# Substitutions in a minibinder against a Thioalkalivibrio L,D-TPase domain

The target is an L,D-TPase catalytic domain-containing protein from Thioalkalivibrio.

Target sequence: MVVRVDQQRLYVWENGKVVATFPISTAERGTGNQDGSLQTPLGLHRVARRIGDGVPCGTIFRGRVPTGQVAPILREPGASSATDAITSRILWLEGLEPGRNHGGSVDSFARYIYLHGTDEEGRIGTPASHGCIRLRNQDMIALFARVPLNSLVEILETFR

Starting binder sequence: NALELGLKMAEEVYEEILAAEDKLTKKEKAKKIKKIIKEFAKKAGNEEILKALEKEIKEAEKEKPKDSKELGYKFIRKALIYFYKEAEKEQ

This is the structural model for those sequences.
């Protein structure tokens, strides 16, 4: 998987080919690896945990536990919610680069950096999160079905 | 095509790390990666890829990775960036 922060898009690679692409929303405050920055971390990650298999589309999660409630989905462009709900599925990321996104104050896993669904579908395509990588709920379910544990996730702002 | 083969090469290196190859030194791991690079560059028929990837493994070594696992991840990241950058140029 490749997350292109500069494009607000995610690309799924299988057997050296792009087999799927999705619009995303990364952090409003841009990119950064520091704990507490509210920024989307850069670099090489893996999918360390997959949570929410089989729950209904739009199911709200609290503390990585599905609630039984389905979020009202805001589809109007730019519409925001007071809750900024985590919905549908969670792919929890672990950094693979010590001192950049793994360990100490720059650990993506300890920062709870996820790929997840959102109730703010109208904001997908623009930076609007608090660090996580957000997808439309149907896209998040489709992504989750394709992405096993240990899948590589490269998070890029540019190719510099 | 060269891009497809290069990405498969990076996946091969990653799968080797997941298998917990704990007996290789950093130097032995670098040598194994260089051999893998040559095999994929030969299949692609592309000397530019060979040169680029050999540069990337040398740069990963210069960053003084702690062990062979960290060397492998540093190389994978650099290789992925190289191939994604090359794909963008073809647009």
């Amino acid at each position: 998987m490749v997350v292109r922060v500069d494009q607000q898009r995610l690309y799924v690679w299988e057997n050296g080919k792009v087999v799927a692409t999705f619009p995303i929303s990364t952090a409003e405050r841009g990119t950064g690896n520091q704990d507490g920055s509210l920024q989307t971390p850069l670099g090489l990650h893996r999918v360390a945990r997959r949570i929410g298999d089989g729950v209904p589309c739009g199911t709200i999660f609290r503390g990585r536990v599905p609630t039984g409630q389905v979020a009202p989905i805001l589809r109007e462009p730019g519409a925001s919610s007071a809750t900024d709900a985590i919905t549908s599925r969670i792919l929890w990321l672990e950094g693979l680069e010590p001192g950049r996104n793994h360990g100490g104050s720059v650990d993506s896993f300890a920062r709870y950096i996820y790929l997840h669904g959102t109730d703010e579908e109208g904001r997908i395509g623009t930076p609007a999160s608090h660090g996580c990588i957000r997808l439309r709920n149907q896209d998040m379910i489709a992504l989750f079905a394709r992405v096993p544990l240990n899948s590589l996730v490269e998070i890029l702002e540019t190719f510099r | 095509n060269a891009l497809e083969l290069g990405l498969k090469m990076a996946e091969e290196v990653y799968e080797e790390i997941l298998a917990a190859e704990d007996k290789l030194t950093k130097k032995e791991k670098a040598k194994k990666i260089k051999k893998i690079i040559k095999e994929f560059a030969k299949k692609a028929g592309n000397e530019e890829i060979l040169k680029a990837l050999e540069k990337e493994i040398k740069e990963a070594e210069k960053e003084k990775p702690k062990d062979s696992k960290e060397l492998g991840y540093k190389f994978i990241r650099k290789a992925l960036i190289y191939f994604y950058k090359e794909a963008e140029k073809e647009q």

All structures and changes in binding described here are computed predictions, and none has been checked by experiment.

## Trial 1: Tyr14 to Asn

Changing binder Tyr14 to Asn gives a design that ranks better. Both side chains hydrogen-bond to the backbone of target Asn150 and lie against target Leu152, although only tyrosine also packs against Asn150. Elsewhere, binder Ile76 gains contact with target Leu152, and binder Tyr84 trades target Val2 for Glu154. Binder Lys85 and Glu88 lose, respectively, packing with target Phe159 and a salt bridge to target Arg4.

Keeping the hydrogen bond with less bulk may let the helices settle more favorably. Asn14 enters the parent sequence, the best design so far and the basis of the next trial.

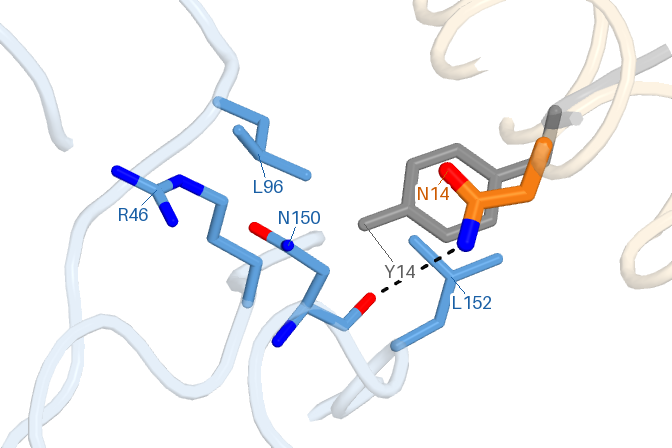
Binder Tyr14 (gray) to Asn (orange), with target Arg46, Leu96, Asn150 and Leu152 in blue. Only one of the repeated predictions is pictured each time, with dashes for its possible hydrogen bonds; the text follows the consensus of the predictions, so the two can differ.

## Trial 2: Arg77 to Trp

With binder Arg77 changed to Trp, the design ranks far worse. The arginine, on helix 4, rests against target Glu97 and forms a salt bridge with it. A bulky, neutral indole cannot supply that charge pairing, a plausible cause of the decline, but the variant cannot be placed reliably on the target. Arg77 stays.

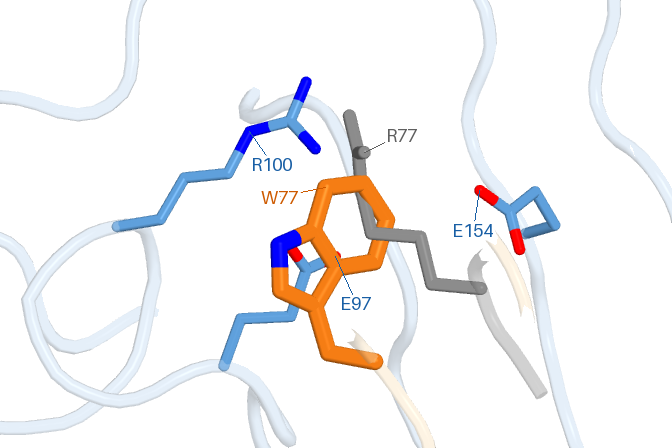
Binder Arg77 to Trp, with target Glu97, Arg100 and Glu154.

## Trial 3: Tyr73 to Val

The substitution of binder Tyr73 to Val is expected to reduce affinity sharply. Tyrosine packs against target Leu96, and the variant has no dependable bound model. Valine offers less nonpolar surface and suits a helix less well, either of which could matter. The parent sequence keeps Tyr73.

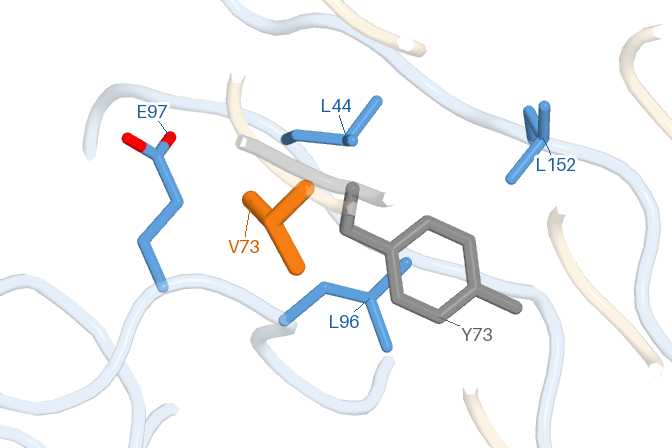
Binder Tyr73 to Val, with target Leu44, Leu96, Glu97 and Leu152.

## Trial 4: Lys8 to Asn

Taking binder Lys8 to Asn makes the modelled interaction much weaker. The lysine, on helix 1, lies against Asn15 in a target loop. Asparagine may be too short to do so or may destabilize the helix here, though the predicted complex is too uncertain to tell. Lys8 is retained.

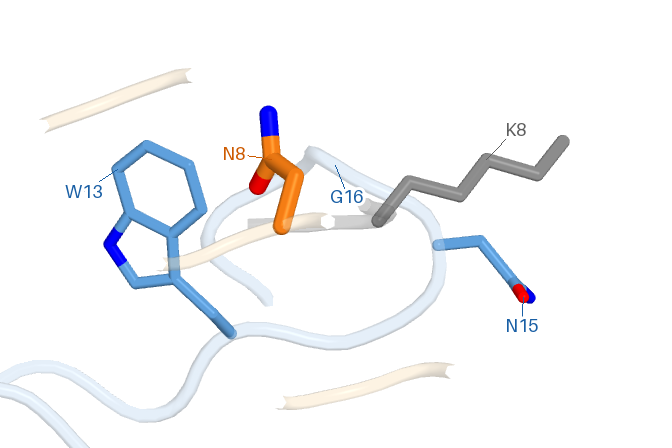
Binder Lys8 to Asn, with target Trp13, Asn15 and Gly16.

## Trial 5: Ile81 to Asp

After the change of binder Ile81 to Asp, the design ranks far better. Position 81 makes no persistent contact with the target in either the parent sequence or the variant, so direct contacts do not explain the result. Binder Tyr84, one helical turn away, gains a hydrogen bond to target Glu154, which suggests an indirect effect on how helix 4 sits. Asp81 is carried forward.

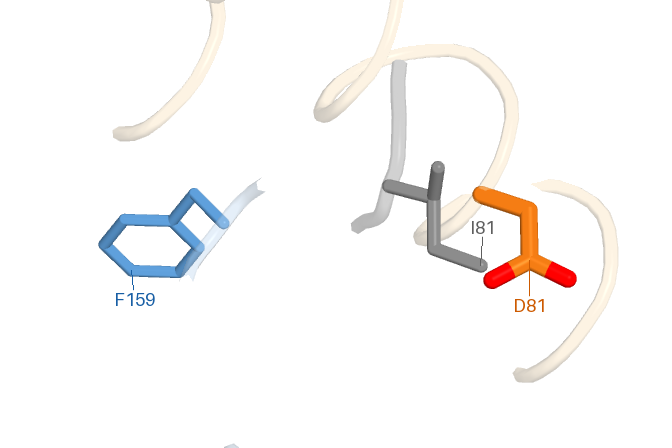
Binder Ile81 to Asp, with target Phe159.

## Trial 6: Ala10 to Glu

On changing binder Ala10 to Glu, the modelled interface deteriorates. Alanine only grazes target Leu152, whereas glutamate packs against it. However, binder Ile76 loses that same leucine, and binder Glu4 loses target Gly16. A larger, charged side chain probably intrudes on a nonpolar contact, and Ala10 stays.

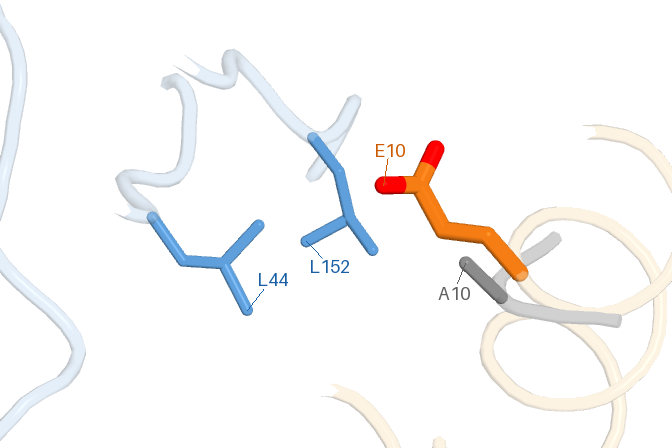
Binder Ala10 to Glu, with target Leu44 and Leu152.

## Trial 7: Asn14 to Asp

The variant taking binder Asn14 to Asp ranks worse. Aspartate still touches target Leu152 but loses the hydrogen bond to the backbone of target Asn150. Binder Glu4, Leu18 and Ile76 also part from target Gly16, Asn150 and Leu152, respectively.

Tyrosine and asparagine can both donate a side-chain hydrogen bond, while ionized aspartate cannot. Together, the three variants suggest that this position favors a compact donor. Asn14 remains.

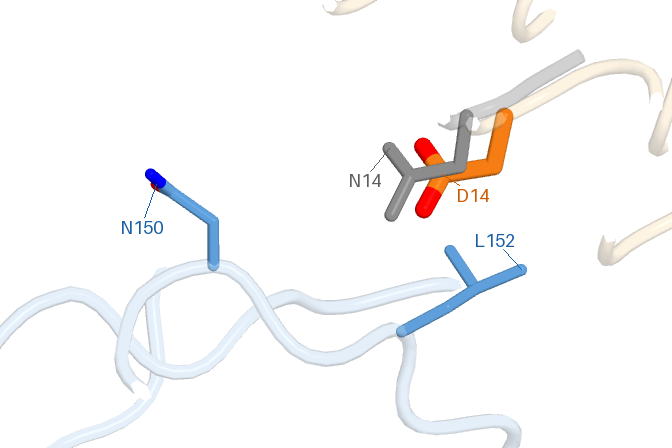
Binder Asn14 to Asp, with target Asn150 and Leu152.

## Trial 8: Glu4 to Leu

Changing binder Glu4 to Leu is expected to reduce affinity. Glutamate touches target Trp13 and Gly16, but leucine reaches only the tryptophan. Binder Leu3 also loses target Trp13, and binder Ile76 loses target Leu152. Added hydrophobicity apparently fails to make up for the lost packing, and Glu4 is kept.

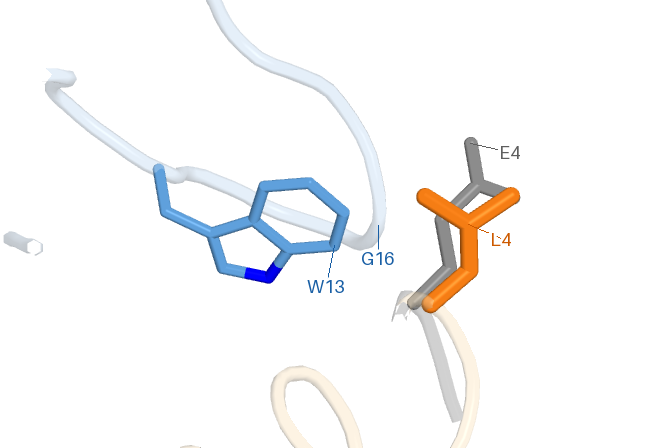
Binder Glu4 to Leu, with target Trp13 and Gly16.

## Trial 9: Glu11 to Gln

The substitution of binder Glu11 to Gln leaves the ranking about the same. Both residues hydrogen-bond to the backbone of target Asn15, so the negative charge appears dispensable. The parent sequence is unchanged.

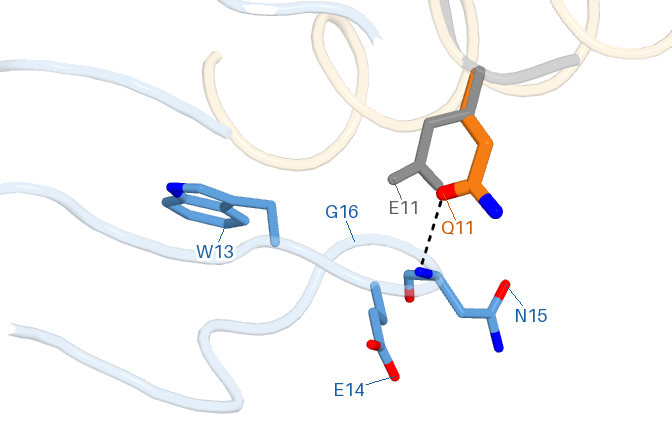
Binder Glu11 to Gln, with target Trp13, Glu14, Asn15 and Gly16.

## Trial 10: Glu11 to Asn

Shortening binder Glu11 to Asn has little effect on the modelled interaction. The hydrogen bond to the backbone of target Asn15 disappears, and asparagine merely brushes target Trp13 and Leu152. That bond may contribute little because water can satisfy the same groups. Glu11 stays.

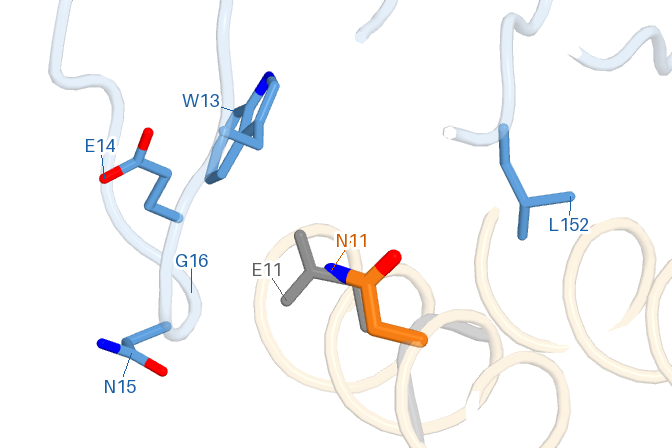
Binder Glu11 to Asn, with target Trp13, Glu14, Asn15, Gly16 and Leu152.

## Trial 11: Leu18 to Thr

With binder Leu18 changed to Thr, predicted affinity holds about level. Either side chain rests against target Asn150, suggesting that this contact does not require a large hydrophobic residue. The substitution is not carried forward.

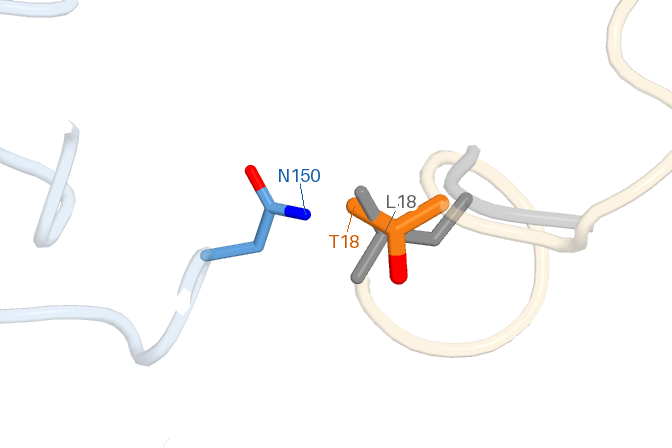
Binder Leu18 to Thr, with target Asn150.

## Trial 12: Leu7 to Tyr

When binder Leu7 changes to Tyr, the modelled interaction gets stronger. Tyrosine packs against the same target strand residues as leucine, Val2 and Trp13, while binder Leu3 loses its contact with that tryptophan. With no new partner to explain the gain, a reasonable inference is that the aromatic ring covers this nonpolar patch more effectively. Tyr7 joins the parent sequence.

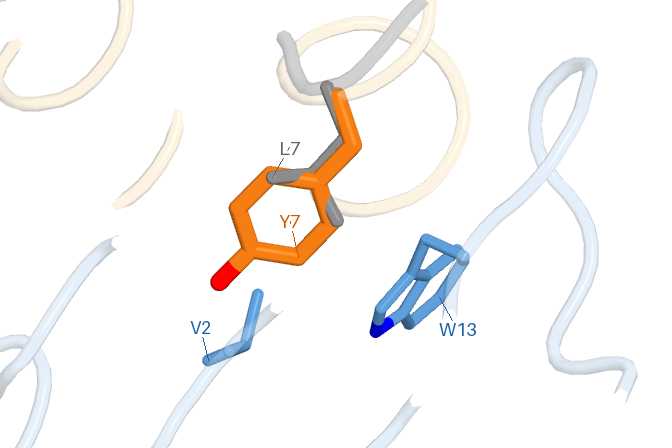
Binder Leu7 to Tyr, with target Val2 and Trp13.

## Trial 13: Glu11 to Asp

Changing binder Glu11 to Asp yields a design that ranks about level with the new parent sequence. Glutamate packs against target Glu14 and bonds to the backbone of target Asn15, whereas aspartate only skims target Trp13, Asn15 and Leu152. As with asparagine, the shorter reach seems to cost little. Glu11 remains.

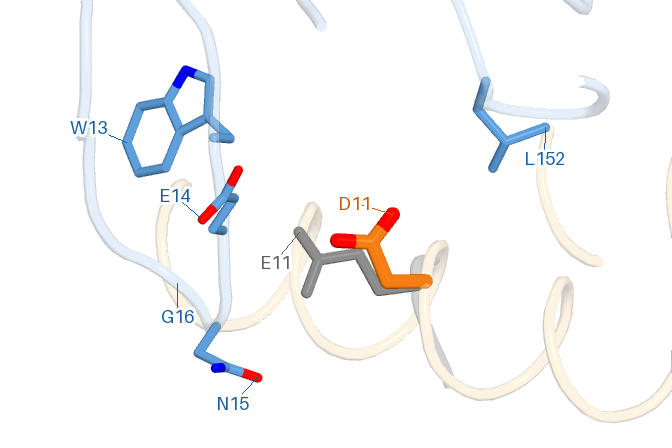
Binder Glu11 to Asp, with target Trp13, Glu14, Asn15, Gly16 and Leu152.

## Trial 14: Lys43 to Glu

The charge reversal of binder Lys43 to Glu makes no appreciable difference to predicted affinity. This position is on helix 2, where neither side chain engages the target consistently, which probably explains the tolerance. The parent sequence keeps Lys43.

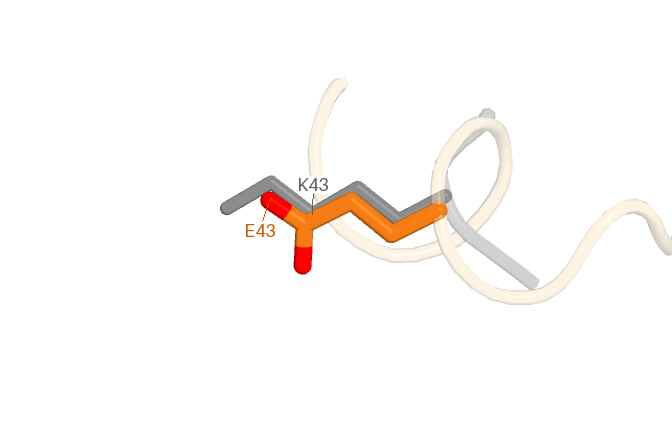
Binder Lys43 to Glu, with no target residue near enough to be drawn.

## Trial 15: Tyr73 to Val

Repeated with Tyr7 and Asp81 now in the binder, Tyr73 to Val again ranks far worse. This time a complex can be modelled, and valine touches target Leu96 as tyrosine does. However, binder Glu70 loses target Pro98, binder Ile76 loses target Leu152, and binder Lys69 approaches the similarly charged target Arg46. New contacts from binder Lys8 to target Gly16 and from binder Arg77 to target Leu44 do not compensate.

The large ring may set the spacing that its neighbors on helix 4 need. Tyr73 is retained.

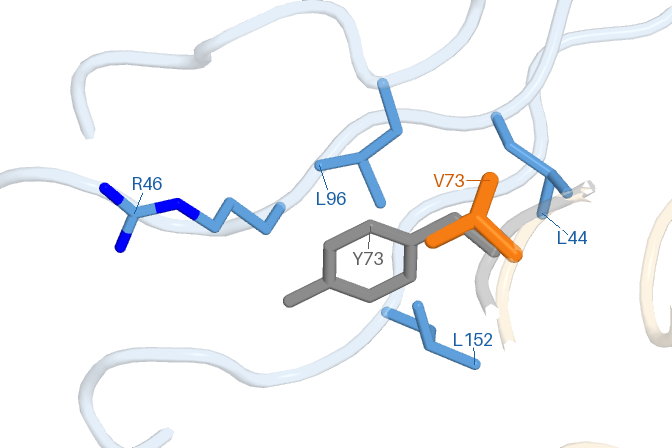
Binder Tyr73 to Val, with target Leu44, Arg46, Leu96 and Leu152.

## Trial 16: Glu88 to Arg

Switching binder Glu88 to Arg leaves the modelled interaction about as strong as before. Glutamate packs against target Arg160 and forms a salt bridge with it. Arginine loses the bridge but hydrogen-bonds to that residue's backbone and packs against target Phe159 and Arg160. The exchange appears roughly even, and Glu88 stays.

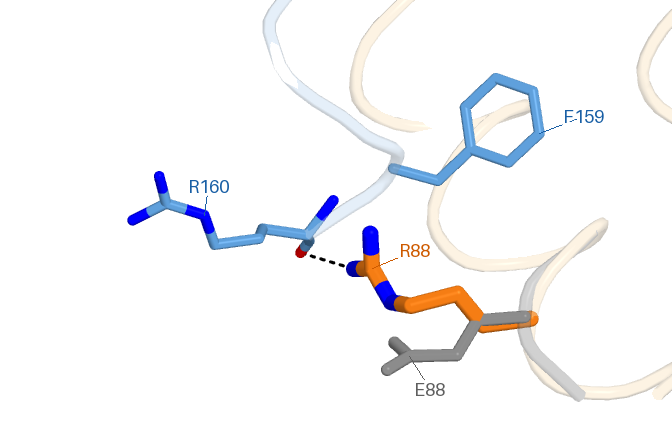
Binder Glu88 to Arg, with target Phe159 and Arg160.

## The final design and what the target favors

The best design combines Leu7 to Tyr, Tyr14 to Asn and Ile81 to Asp. It ranks far better than the starting binder, and its interface is predicted with confidence.

Final binder sequence: NALELGYKMAEEVNEEILAAEDKLTKKEKAKKIKKIIKEFAKKAGNEEILKALEKEIKEAEKEKPKDSKELGYKFIRKALDYFYKEAEKEQ

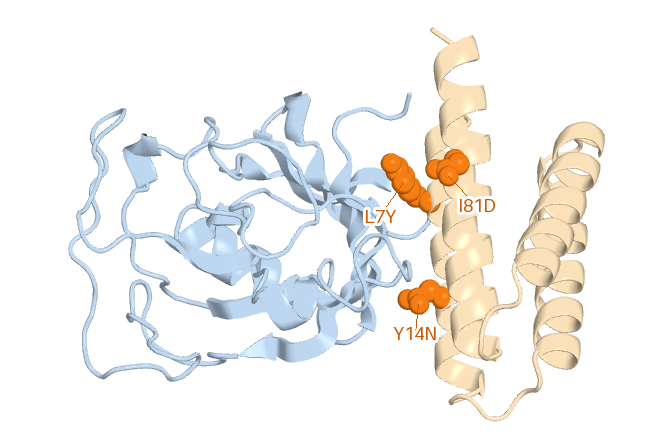
The final complex, with the target pale blue, the binder pale orange and the side chains that differ from the start as orange spheres.

Binder helices 1 and 4 carry the modelled interface. On helix 1, the predictions favor an aromatic ring at position 7 against target Val2 and Trp13, and a compact hydrogen-bond donor at 14 for the backbone of target Asn150. They also favor keeping binder Glu4 and Lys8 beside the target loop at Asn15 and Gly16.

On helix 4, they favor a large ring at 73 against target Leu96, arginine at 77 to pair with target Glu97 and Glu154, and aspartate over isoleucine at 81. Binder Ile76 and Tyr84 are never substituted, but their contacts look worth preserving: packing between Ile76 and target Leu152 disappears in several poorer variants, and the bond from Tyr84 to target Glu154 accompanies the largest gain.

Binder positions 11, 18, 43 and 88 tolerate the substitutions tried without benefiting from them. The predictions argue against leucine at 4, asparagine at 8, glutamate at 10, aspartate at 14, valine at 73 and tryptophan at 77.